Edits to a minibinder against Schizosaccharomyces pombe tum1

A phenylalanine set in a loop marked the site considered here on tum1, the probable 3-mercaptopyruvate sulfurtransferase of Schizosaccharomyces pombe. All structures and changes in binding were computed, and none was measured in the laboratory.

Target sequence: MFSVGKKISFILPIKGVLQKLKDNAQKTVLLDATWYLPTDTKNGKKEYLESRLPGAQYFDIDEAKDHKNPLPHMLPPADEFASYVGKLGIDRNTNVIIYDRKGFFSSPRVFWTFKVFGHEHVFLFPNAFNAWKTEGLELETGEPRTPKPVVYEGAKLNKDLVASFDDIVKVIESPDAAGVHIVDARAHERFLGNVPESRPGLASGHIPTSINIPFTETTAAGITAPKPEEDLEKVFSSHGLTDKSVPIITSCGSGVTASVLFAALKECGFKDVRVYDESWSGYGKRANEDSSLLATGP

Starting 80-residue binder, the initial lead: DKYVRIRISGVDPELLRKFAEEVIRIAEKYGVKVEIYVDGDTIEITLRGLSEETAEWLIFELRWLAYELDIKVEVEFRKE

The first design put arginine in place of Glu22 in binder helix 1, aspartate in place of Glu53 in helix 2 and glycine in place of Asp70 in a loop. Per the model, these edits probably lowered affinity, and they were dropped. Neither this design nor the start could be placed reliably on the target, so no contacts explained the loss.

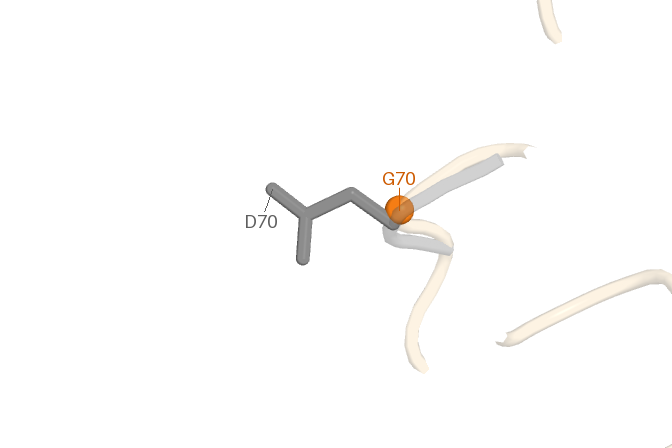
Glycine (orange) in place of Asp70 (gray), with the old binder laid onto the new pose and no target residue (otherwise blue) near enough to draw. The close-ups each come from a single predicted structure, whose polar contacts are dashed; the text counts only contacts that most of the models share.

Tryptophan in place of Glu56, threonine in place of Trp57 and serine in place of Glu61, all in helix 2, were of note for impairing predicted binding. The binder's placement remained uncertain, leaving the cause unclear, and the start stayed the current lead.

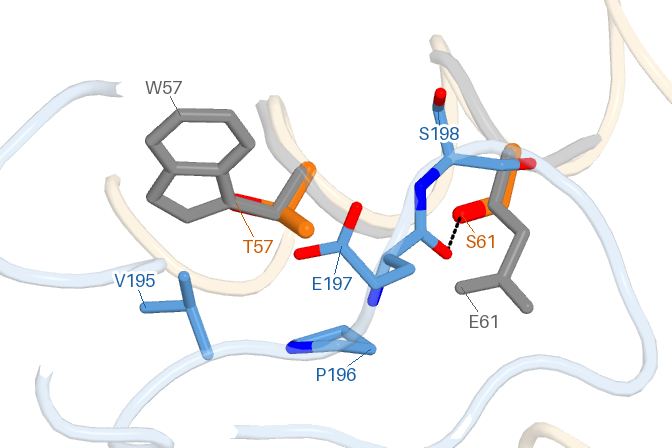
Threonine in place of Trp57 and serine in place of Glu61, with target Val195, Pro196, Glu197 and Ser198 and the old binder laid onto the new pose.

Leucine in place of Glu22, aspartate in place of Glu53, tyrosine in place of Glu61 and glycine in place of Asp70 were strongly favorable for predicted binding, and this design became the current lead. A well-defined complex emerged, with binder Tyr61 resting against target Thr216 and the other edited residues making no lasting contact. The first design had shared the edits at 53 and 70, which pointed to position 22 or 61 as the difference. An uncharged side chain at 61 was plausibly easier to bury than glutamate.

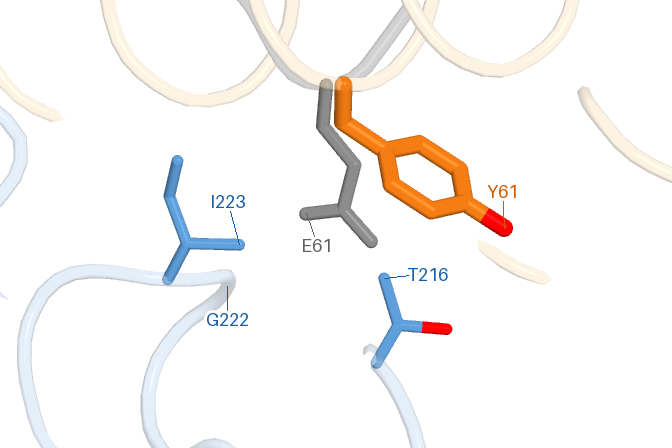
Tyrosine in place of Glu61, with target Thr216, Gly222 and Ile223.

For glutamate in place of Leu22 and leucine in place of Thr54 in helix 2, the computed outcome was improved engagement of the target, and both were kept. Neither position held a contact before or after, so the gain was unexplained. Leu22 was evidently not needed to maintain the modelled complex.

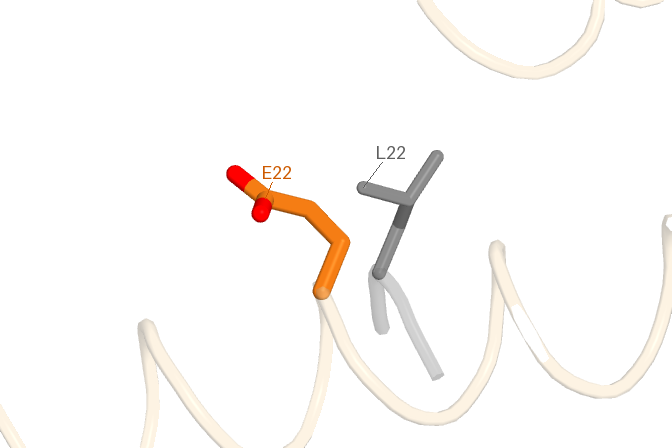
Glutamate in place of Leu22, with no target residue near enough to draw.

Glutamine in place of Asp53, histidine in place of Arg63 and methionine in place of Leu69, all in helix 2, gave a predicted poorer binder than the current lead and were discarded. Position 53 went from grazing target Asn130 to grazing Asn127 and Thr224 as well, position 63 lost a faint contact with target Thr39, and position 69 stayed against target Glu189. Elsewhere, binder Trp57 gained a hydrogen bond to the target Ala221 backbone, while binder Lys29 approached target Lys227. Repulsion between the lysines may have contributed, but no single edit could be blamed.

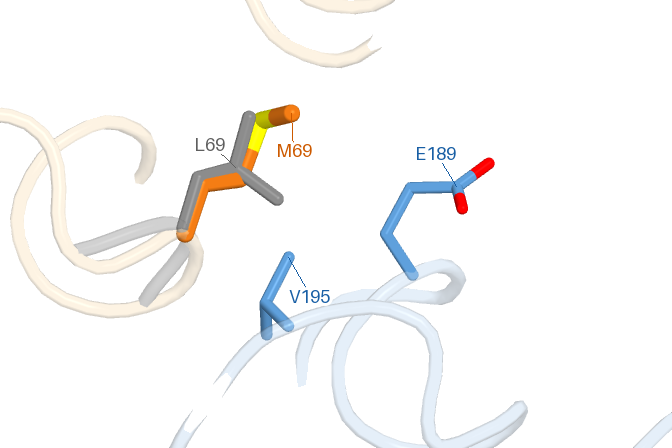
Methionine in place of Leu69, with target Glu189 and Val195.

With asparagine in place of Tyr30, phenylalanine in place of Trp57 and arginine in place of Phe60, predicted binding fell far below that of the current lead, which was retained. Tyr30 in helix 1 had brushed target Ala221, Trp57 had lain against target Ala221 and Gly222, and Phe60 against target Lys102 and Phe105. No reliable complex remained. Shrinking the ring at 57 or bringing a positive charge toward target Lys102 could each have been responsible.

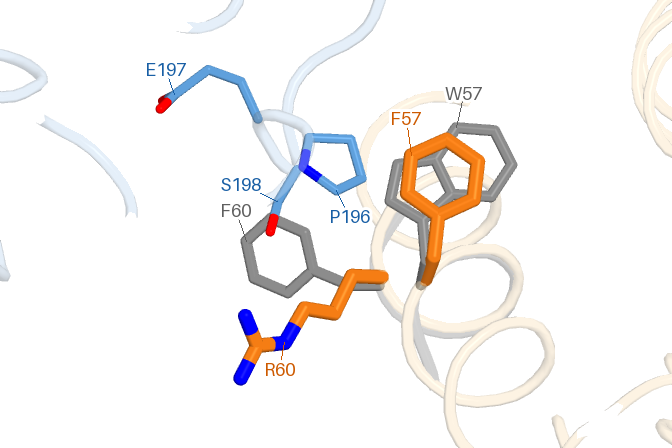
Phenylalanine in place of Trp57 and arginine in place of Phe60, with target Pro196, Glu197 and Ser198 and the old binder laid onto the new pose.

Leucine in place of Lys29 in helix 1, isoleucine in place of Val32 in a loop, threonine in place of Leu54 and isoleucine in place of Val75 in strand 4 probably boosted affinity, per the model. All were carried forward. None of these positions touched the target consistently before or after, although binder Leu15 now met target Glu189 and binder Trp64 left target Arg186. The benefit may have been indirect, through the binder's own packing or the removal of a charge at 29.

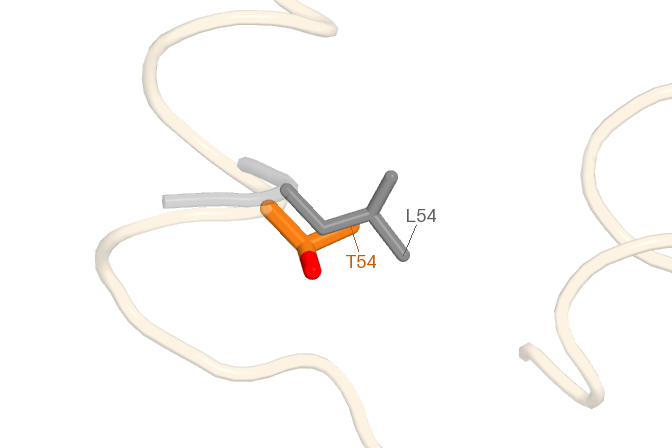
Threonine in place of Leu54, with no target residue near enough to draw.

Glutamate in place of Asp39 in strand 2 was of interest because this small edit impaired predicted binding, and it was not kept. Neither side chain engaged the target. New contacts elsewhere, including a salt bridge from binder Asp53 to target Lys133 and packing of binder Trp64 against target Phe105, did not account for the loss.

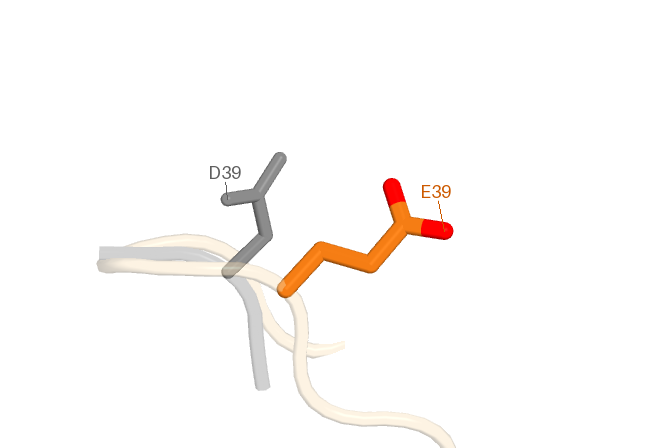
Glutamate in place of Asp39, with no target residue near enough to draw.

Glutamate in place of Asp39 together with tyrosine in place of Asp53 was about neutral for predicted binding, and the current lead stood. Whereas Asp53 had only grazed target Asn130, the tyrosine lay against both Asn127 and Asn130 and formed a hydrogen bond to Asn127. Since the edit at 39 was unfavorable alone, the tyrosine appeared to offset it, perhaps because a ring bearing a hydroxyl suits flat, polar amide groups.

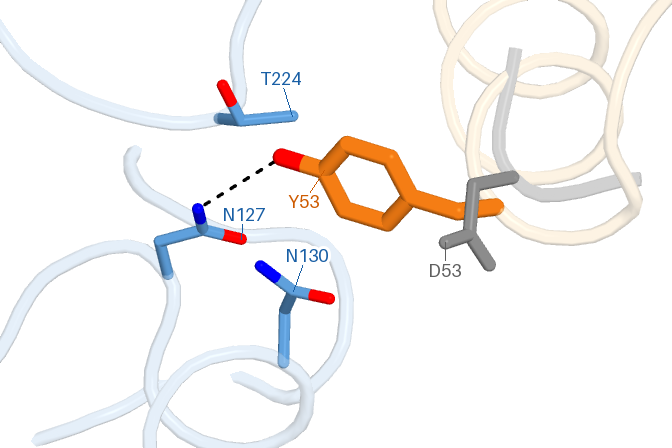
Tyrosine in place of Asp53, with target Asn127, Asn130 and Thr224.

For glutamate in place of Leu29, the computed outcome was essentially no change in engagement, and leucine was retained. Neither residue made a persistent target contact, which may explain the tolerance. Binder Trp64 again reached target Phe105, with no evident benefit.

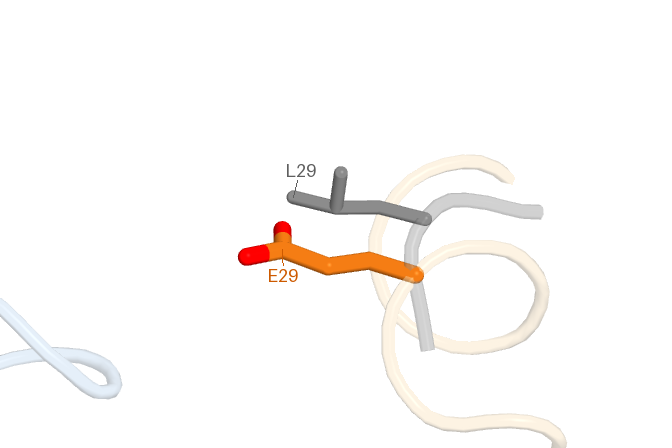
Glutamate in place of Leu29, with no target residue near enough to draw.

Tryptophan in place of Phe60 and asparagine in place of Tyr61 gave a binder predicted to be far poorer than the current lead, and both were rejected. Phe60 had nestled among target Tyr36, Lys102, Phe105 and Ile223, with Tyr61 against target Thr216, but the edited binder had no dependable placement. The larger ring may have crowded that largely hydrophobic patch, or the small polar asparagine may have packed poorly.

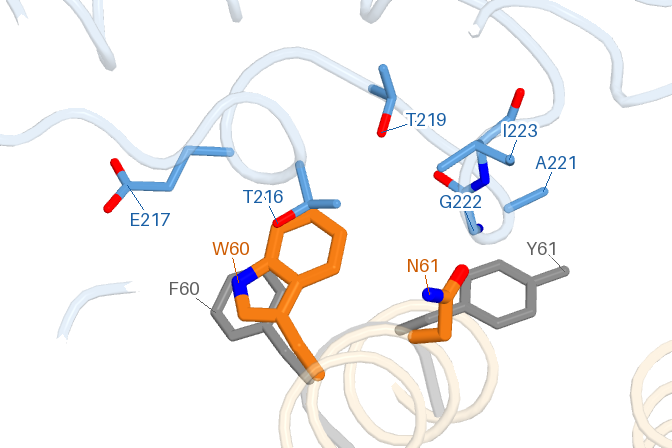
Tryptophan in place of Phe60 and asparagine in place of Tyr61, with target residues including Thr216, Gly222 and Ile223 and the old binder laid onto the new pose.

With lysine in place of Thr42 in strand 3, tyrosine in place of Asp53 and methionine in place of Leu69, predicted binding rose slightly, and this design became the current lead. Tyr53 again replaced a marginal contact with packing against target Asn127 and Asn130 and a hydrogen bond to Asn127. Position 42 stayed out of the interface, and Met69 only skimmed target Glu189 and Val195, whereas leucine had pressed against Glu189. Binder Trp64 also picked up target Phe105. The tyrosine was a plausible contributor, though this design did not isolate it.

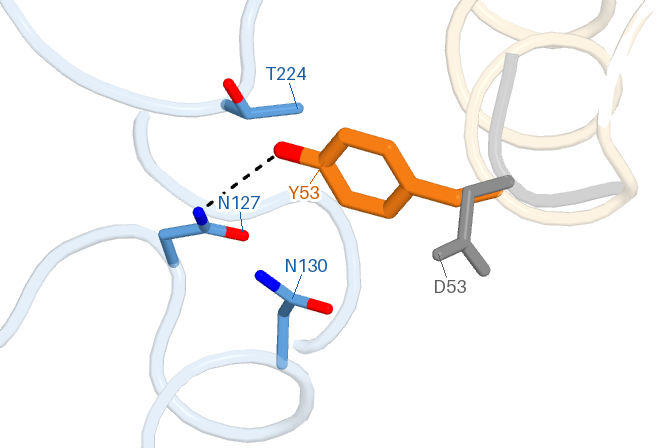
Tyrosine in place of Asp53, shown with target Asn127, Asn130 and Thr224.

Isoleucine in place of Trp57, leucine in place of Phe60 and phenylalanine in place of Trp64 probably lowered affinity sharply, per the model, and were dropped. Trp57 had covered target Ala221, Gly222 and Thr224, Phe60 had occupied its hydrophobic patch, and Trp64 had spanned target Leu37, Phe105, Ala187, Phe215 and Thr216. The replacements were all hydrophobic but smaller, and the complex was no longer well defined. This suggested that size and shape mattered along this face of helix 2.

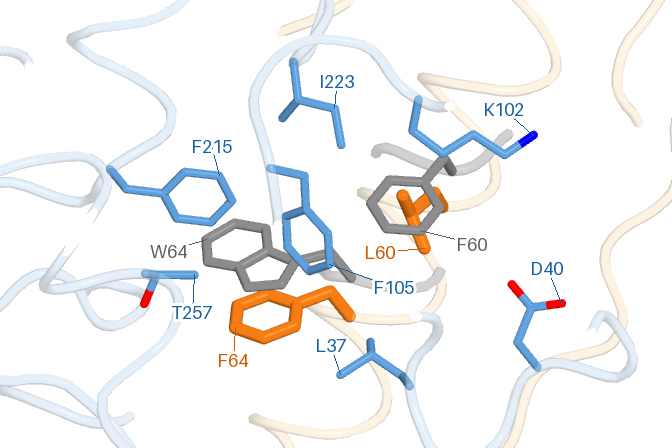
Phenylalanine in place of Trp64 and leucine in place of Phe60, with target residues including Leu37, Lys102, Phe105, Phe215 and Ile223.

Leucine in place of Tyr61 was notable for leaving predicted binding about where it was, and tyrosine was kept. Leucine only brushed target Thr216, Gly222 and Ile223, whereas tyrosine had rested against Thr216. Binder Tyr30 gained hydrogen bonds to the backbone of target Ala221 and Gly222, which may have compensated. A ring at 61 therefore seemed dispensable.

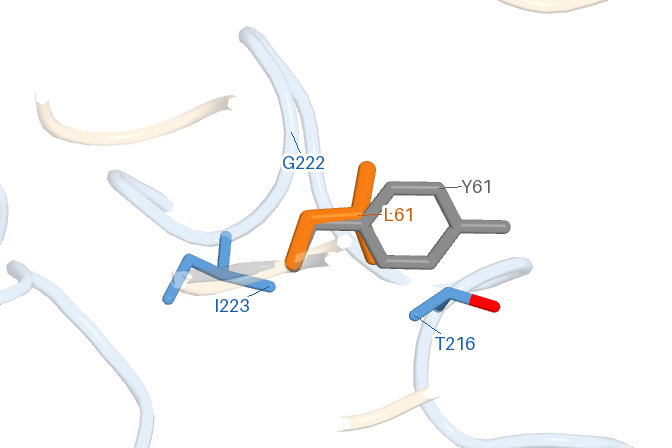
Leucine in place of Tyr61, with target Thr216, Gly222 and Ile223.

The best design overall was the one that introduced Lys42, Tyr53 and Met69 together. It had a confidently modelled interface and was predicted to bind far better than the start.

Final sequence: DKYVRIRISGVDPELLRKFAEEVIRIAELYGIKVEIYVDGDKIEITLRGLSEYTAEWLIFYLRWLAYEMGIKVEIEFRKE

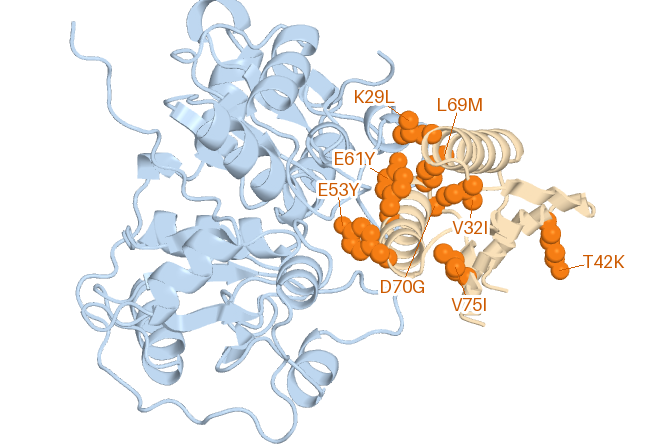
The whole final complex, with the target pale blue, the binder pale orange and side chains that differ from the start as orange spheres.

The predictions favored a binder with large aromatic side chains along one face of helix 2: Trp57 against the target loop around Gly222, Phe60 among target Tyr36, Lys102, Phe105 and Ile223, and Trp64 across target Leu37, Phe105 and Phe215. Beside them, position 61 suited a sizeable uncharged residue, either tyrosine or leucine, and tyrosine at 53 appeared helpful near target Asn127. The final model also paired binder Lys18 with target Glu189 and binder Glu68 with target Arg190 in salt bridges, and set binder Leu15 against target Val195 and binder Tyr67 against target Leu37, although these positions were never edited. The predictions most disfavored shrinking the central aromatics together, or combining a charged or larger residue at 60 with smaller neighbors. Every large loss included replacement of binder Phe60, though always alongside other edits.